# Mutating a nanobody against an antibiotic biosynthesis monooxygenase

The starting design was a 118-residue nanobody seated on a site of helices, loops and strands in an antibiotic biosynthesis monooxygenase from Microbacteriaceae. All structures and outcomes described here were computed, not measured. Residues are numbered sequentially along each chain, not by an antibody scheme.

Target: MYTSTFIFEAKTYDEDFHQLNDTIAERARKIPGFLGEEEWHNPVAGLHSEVYYWESLEALQQLIGMPDHKDAKSQYERWIGAHRVVIAEVLSTYGQPGLGIEHVPIQS

Starting design: QVQLQESGGGLVQAGGSLRLSCAASGTIDIFTLMGWYRQAPGKEREFVATITYGGITDYADSVKGRFTISRDNAKNTVYLQMNSLKPEDTAVYYCAVIFGLFGMDKYWGQGTQVTVSS

The predicted pose of the binder on its target:
């Protein structure tokens, strides 16, 4: 199981940004091997974190290959300032149920 | 840093073929998208083709069926086979390496001229 984490600073939140973000999430959910997503926000720092969970690296590569890269100049620069992408392999998970992140299984 | 070196451009007659190559140096991993863009004089740089590490391809509609992108992951090299060339394909062709999601981190080569004469 793998994660892709997109951490970013928002320049402006408007209705077009929320709709674009929802469209991207809908596309990700349709990729075979997408396991789930979680979104976090630090309002004091003004940072967002979107975490996607993937069964395989091949599934994650389909997200990377999506047509949103077609423009030579990224359309996301209008809304997104600084950003980071972290890709990781999940070695273990522990804890209690009931956090609403059931795509992250609890190991016994 | 990623450094990109294009080659294979030149002058060709309409209906002819060219093969472009681009070798990437520096850190290239399985999450790196490679591709080709082109820019004609007085126009914006436009998408031509991309390929993922796993071989998933995408093409501009104007080149589908005529151009083929491929990559050699062992050599960090991307290729563009251009067949049935038209005068409208005349442009500077740029190799691109794209990191991360949403195409926000693009690195460009210096470009190679392709000129298609009628």

In the binder's first recognition loop, CDR1, Phe31 lay against target Leu57, Leu60, Ile64 and Ile87. CDR2 sat beside target Gln61, while Phe102 and Met104 of CDR3 reached target Phe6 and Tyr76. The binder's framework covered the target loop carrying His69, Lys70 and Ala72.

## Trial 1

In the F102R, M104L, K106R variant, the predicted interaction with the target was strengthened. All three mutations lay in CDR3. Arg102 kept phenylalanine's contacts with target Phe6, Ile24 and Tyr76 and added a salt bridge to Glu50, suggesting that a long chain with a charged tip suited this site. Leu104 traded target Ser74 for Glu77. Where lysine had only rested on target Ala72, Arg106 hydrogen-bonded to the backbone of Asp71 and Ala72. The individual contributions could not be separated, and all three mutations entered the running best.

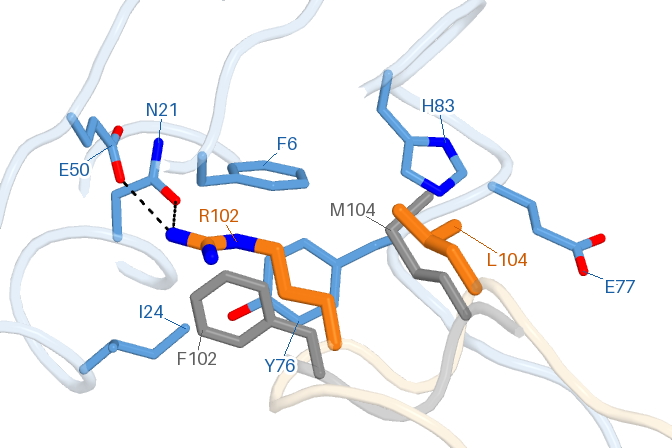
M104L and F102R near target Phe6, Glu50 and Tyr76, with old side chains gray, new ones orange and target residues blue. Only one of the repeated predictions is pictured each time, with dashes for its possible hydrogen bonds; the text follows the consensus of the predictions, so the two can differ.

## Trial 2

Relative to the running best, L101T, R102V and G103T in CDR3 greatly weakened the modelled association, leaving no reliable pose. Leu101 had contacted target Ile24, Leu63 and Pro67, and Gly103 had grazed Ser74. Threonine offers less nonpolar surface than leucine, and valine cannot replace Arg102's salt bridge to target Glu50, so either loss may have contributed.

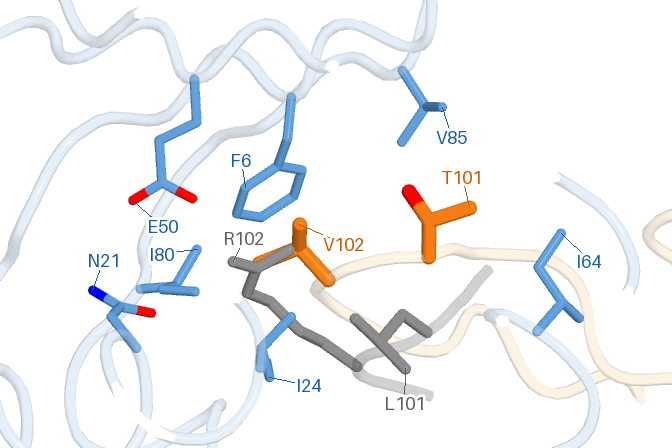
R102V and L101T overlaid on the earlier pose, near target Phe6, Ile24 and Glu50.

## Trial 3

For G54N and I56H in CDR2, the predicted binding verdict was favorable. Gly54 had only brushed target Gln61, whereas Asn54 lay against it and formed a hydrogen bond, a plausible gain between two polar residues. Position 56 made no lasting contact before or after. Binder Tyr37 and Asp58 gained contacts with target Lys70, while CDR3 lost some of its own. Both mutations were carried forward.

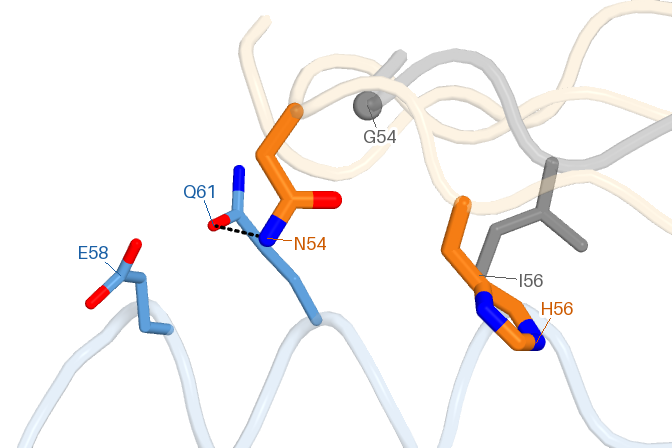
G54N and I56H beside target Glu58 and Gln61.

## Trial 4

In the Y53V, G103T, L104W variant, the computed interaction was much weaker, and the binder could not be placed with confidence. Tyr53 of CDR2 had scarcely met target Gln61, while Gly103's backbone had bonded to target His69. Threonine may have restricted CDR3, or tryptophan may have overfilled Leu104's place against target Phe6, Tyr76 and His83.

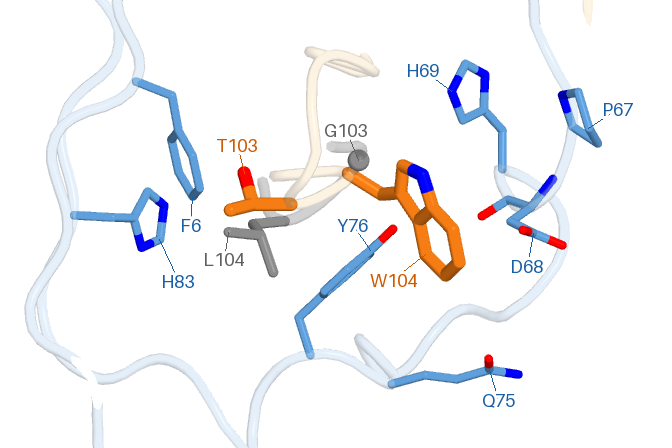
L104W and G103T near target Phe6, His69, Tyr76 and His83.

## Trial 5

Relative to the running best, I30L, F31Y and R106Y sharply weakened the predicted association, and no dependable pose emerged. Ile30 and Phe31 had both rested on target Leu57. Tyr31 would bring a hydroxyl to that nonpolar patch, while Tyr106 probably could not reproduce arginine's bonds to the target backbone at His69 and Asp71.

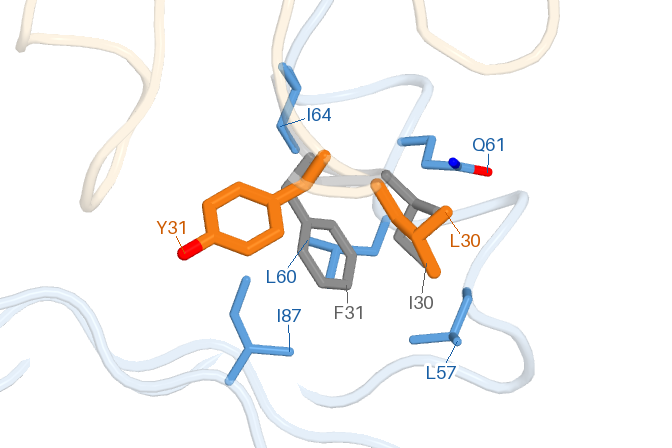
F31Y and I30L overlaid on the earlier pose, near target Leu57, Leu60 and Ile64.

## Trial 6

For F31L and G103R, the modelled binding verdict was unfavorable. The smaller Leu31 lost target Leu57. Arg103 replaced glycine's bond to target His69 with a salt bridge to Asp68 and bonds to the backbone of Ile64 and Met66, but binder Tyr37 and Asp58 lost contacts with target Lys70. Attractive new bonds did not guarantee a better design.

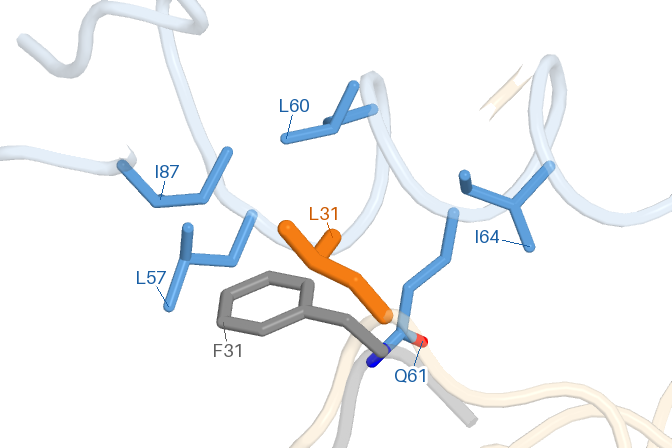
F31L among target Leu57, Leu60, Ile64 and Ile87.

## Trial 7

In the L33T, Y53I variant, the predicted interaction was greatly weakened, with no trustworthy pose. Leu33 of CDR1 had leaned on target His69, and the shorter, polar threonine may have covered that ring poorly. Tyr53's marginal contact with target Gln61 explained little.

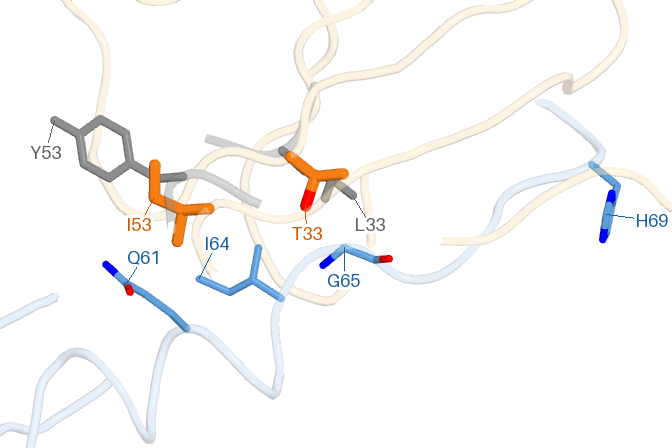
L33T and Y53I near target Gln61 and His69.

## Trial 8

Relative to the running best, F31T, L33G and L104V severely weakened the computed association, leaving the pose unresolved. Each mutation shrank a hydrophobic side chain. This probably removed packing from three parts of the target at once: the Leu57 patch, His69, and the surface around Phe6.

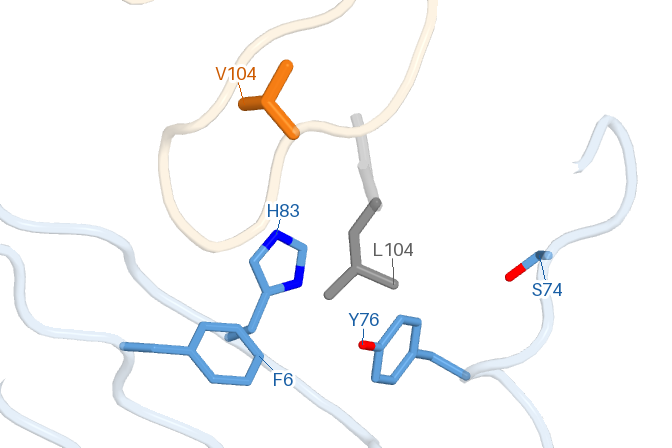
L104V overlaid on the earlier pose, near target Phe6, Tyr76 and His83.

## Trial 9

For F31L, N54D and R102F, the predicted binding verdict was unfavorable. Leu31 again lost target Leu57, and Asp54 lacked asparagine's hydrogen bond to target Gln61. Phe102 retained the packing against target Phe6, Ile24 and Tyr76 but, being uncharged, gave up the Glu50 salt bridge. Any of these losses could have mattered.

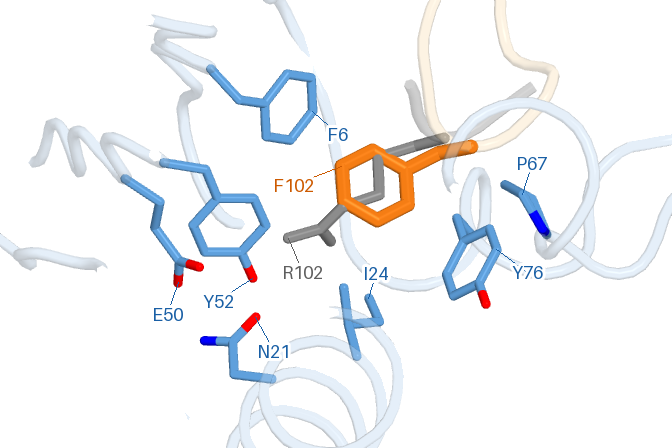
R102F among target Phe6, Ile24, Glu50 and Tyr76.

## Trial 10

In the L33F, I98S variant, the modelled interaction was far weaker, and the binder's placement was uncertain. Leu33 had contacted target His69, which Ile98 of CDR3 only skimmed. A rigid phenyl ring may have crowded this spot, or serine may have withdrawn nonpolar support from it.

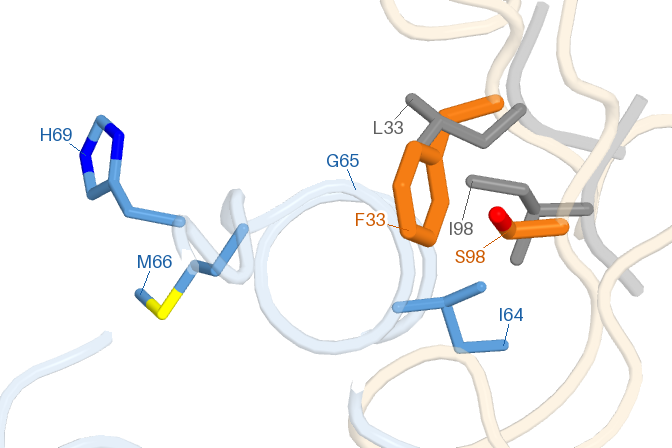
L33F and I98S near target Ile64, Met66 and His69.

## Trial 11

Relative to the running best, G103R and R106H greatly weakened the predicted association, yielding no reliable pose. Both original residues had hydrogen-bonded to target His69, and Arg106 also to Asp71. Because Arg103 had found a pose in trial 6, histidine's shorter reach was a plausible factor, though not an isolated one.

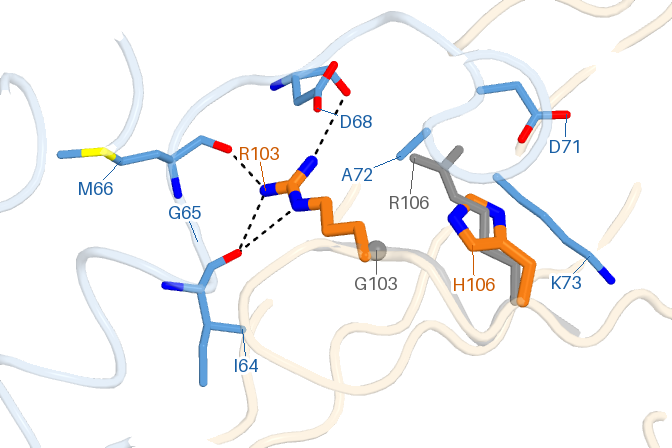
G103R and R106H near target Asp68, Asp71 and Ala72.

## Trial 12

For D58Y, G103S and D105E, the computed binding verdict was strongly unfavorable, with no settled pose. Tyrosine removed the charge that had paired Asp58 of CDR2 with target Lys70. The enlarged residues at 103 and 105 may also have disturbed hydrogen bonds to target His69 and His83, respectively.

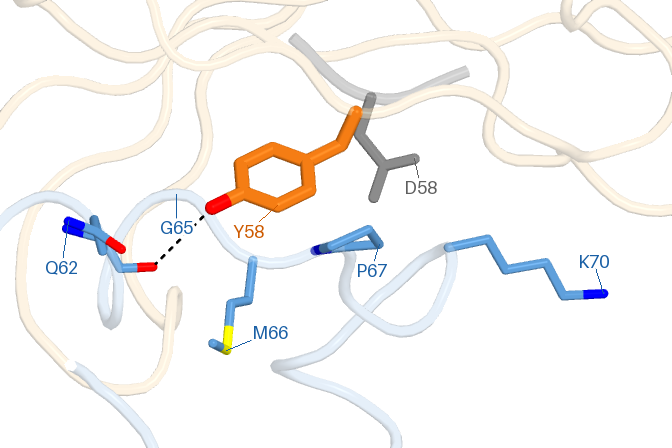
D58Y near target Pro67 and Lys70.

## Trial 13

In the I30Y, G103P variant, the predicted interaction was severely weakened, and no convincing pose remained. Tyrosine may have been too bulky for Ile30's place by target Leu57 and Gln61. Proline stiffens the backbone and lacks an amide hydrogen, so it may have disrupted Gly103's bond to target His69.

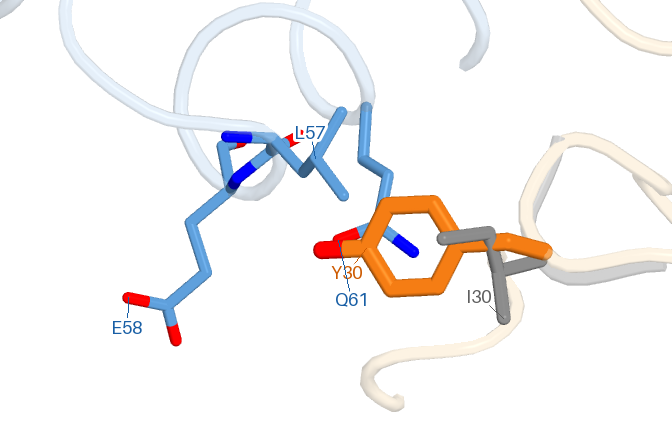
I30Y overlaid on the earlier pose, near target Leu57, Glu58 and Gln61.

## Trial 14

Relative to the running best, L101P and R106I weakened the modelled association. Pro101 touched target Leu63 and Val85 but lost leucine's backbone bond to His69. Ile106, whose side chain cannot donate hydrogen bonds, made no persistent contact where arginine had held the target backbone.

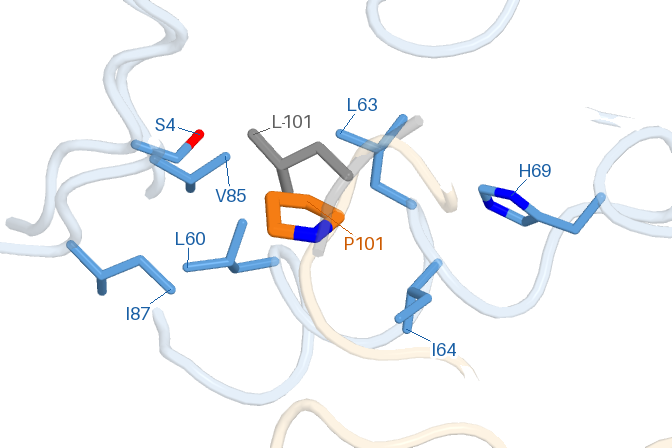
L101P near target Leu63, His69 and Val85.

## Trial 15

For H56S and L101V, the predicted binding verdict was favorable. Leu101 had lain against target Ser4 and Val85, with a backbone bond to His69. Val101 instead met target Ile24, Leu63 and Ile64 and bonded backbone to backbone with Asp68. The compact side chain may have seated CDR3 better, although Ser56, which made no stable contact, could have helped indirectly. Both mutations joined the running best.

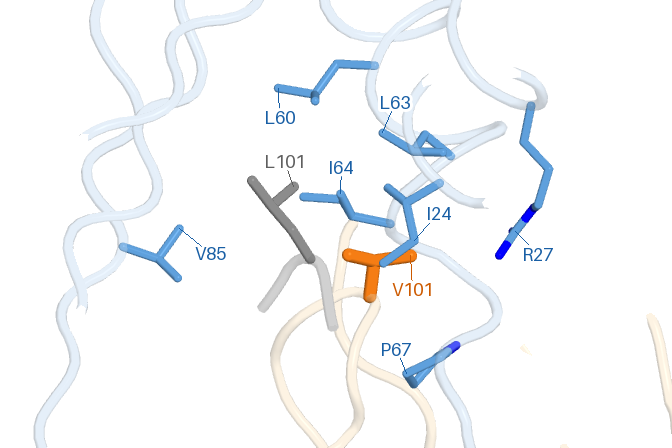
L101V among target Ile24, Leu63, Ile64 and Val85.

## Trial 16

In the V101I, R102Y variant, the computed interaction was weakened. Ile101 lost target Ile24 and the backbone bond with Asp68. Tyr102 kept arginine's packing but lost the bond to target Asn21 and offered Glu50 only a hydrogen bond, probably a poor substitute for a salt bridge.

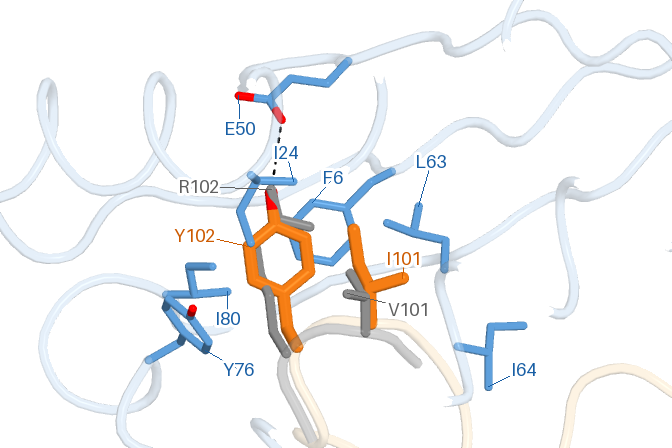
R102Y and V101I near target Ile24, Glu50 and Leu63.

## Trial 17

Relative to the running best, F31L and L33I weakened the predicted association. Leu31 lost target Leu57 and Gln61, while Ile33 kept target His69 but exchanged Pro67 for Ile64 and Gly65. Binder Asn54 and Val101 also lost their hydrogen bonds to the target, suggesting that repacking CDR1 affected the other loops.

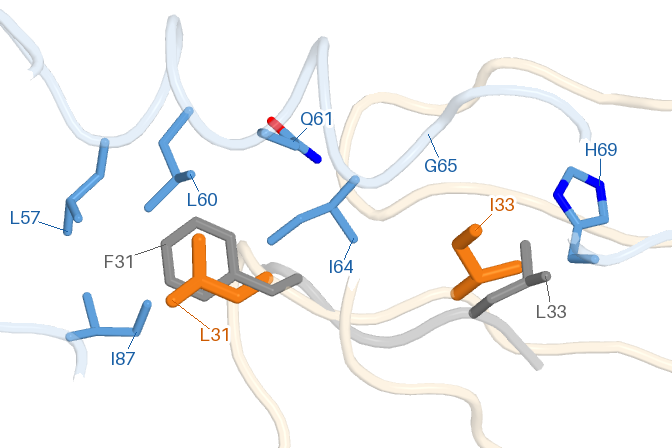
F31L and L33I near target Leu57, Ile64 and His69.

## Trial 18

For D29N, F31L and L33I in CDR1, the modelled binding verdict was unfavorable. Position 29 had no steady partner in either form, and removing its charge did not rescue the other two mutations. The contacts of position 31 with target Leu57, position 33 with target Pro67 and Val101 with target Asp68 were again missing.

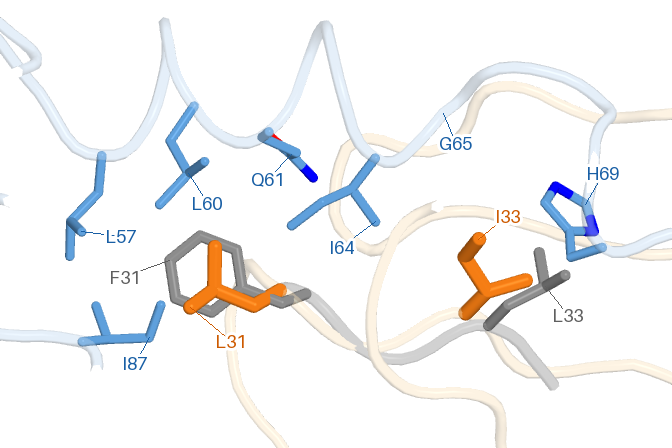
F31L and L33I beside target Leu60, Gln61 and His69.

## Trial 19

In the Y53L, R102F variant, the predicted interaction was greatly weakened. Phe102 preserved the nonpolar contacts but lost arginine's links to target Glu50 and Asn21, and binder Leu104 lost target Phe6. Leu53 gave up only a faint contact with target Gln61. The missing polar links were a likely cause, though Tyr53 may also have supported the binder's own structure.

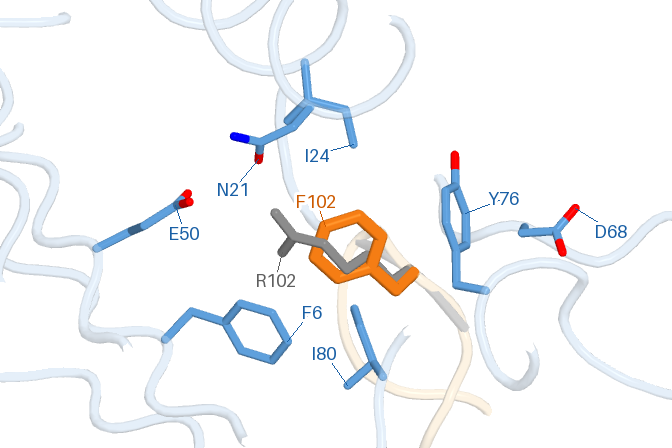
R102F near target Phe6, Asn21 and Glu50.

## What the target wants from a binder

The best design came from trial 15 and carried G54N, I56S, L101V, F102R, M104L and K106R. It was predicted to bind far better than the starting design, with moderate confidence in its interface.

Final design: QVQLQESGGGLVQAGGSLRLSCAASGTIDIFTLMGWYRQAPGKEREFVATITYNGSTDYADSVKGRFTISRDNAKNTVYLQMNSLKPEDTAVYYCAVIFGVRGLDRYWGQGTQVTVSS

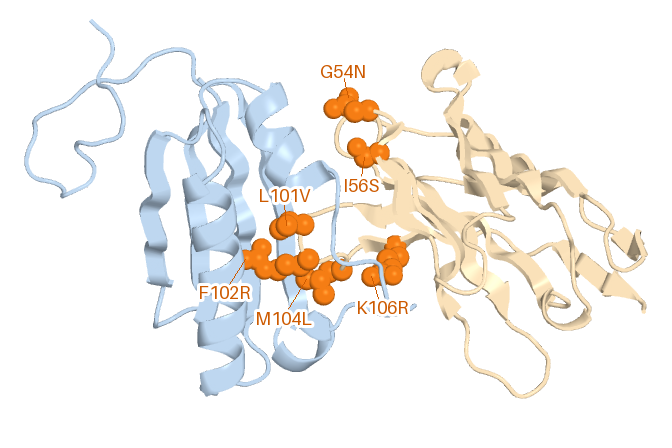
The final complex, with the target pale blue, the binder pale orange and side chains that differ from the start as orange spheres.

Mutations were always tested in groups, so preferences at single positions remained inferences. In CDR3, the predictions favored Arg102, which combined packing on target Phe6, Ile24 and Tyr76 with a salt bridge to Glu50, and Arg106, which bonded to the target's loop backbone. They also favored aliphatic residues of fitting size: Val101 against target Leu63 and Ile64, and Leu104 against target Phe6 and His83.

Elsewhere, the predictions favored aromatic Phe31 on the target's Leu57 patch, Leu33 against target His69, a neutral amide at 54 for target Gln61, and acidic Asp58 opposite target Lys70. They argued against removing either arginine's charge, shrinking or hydroxylating Phe31, and replacing Leu33. Every variant that altered binder Gly103 or Tyr53 also fared worse, so sparse contact alone did not mark a position as safe to change.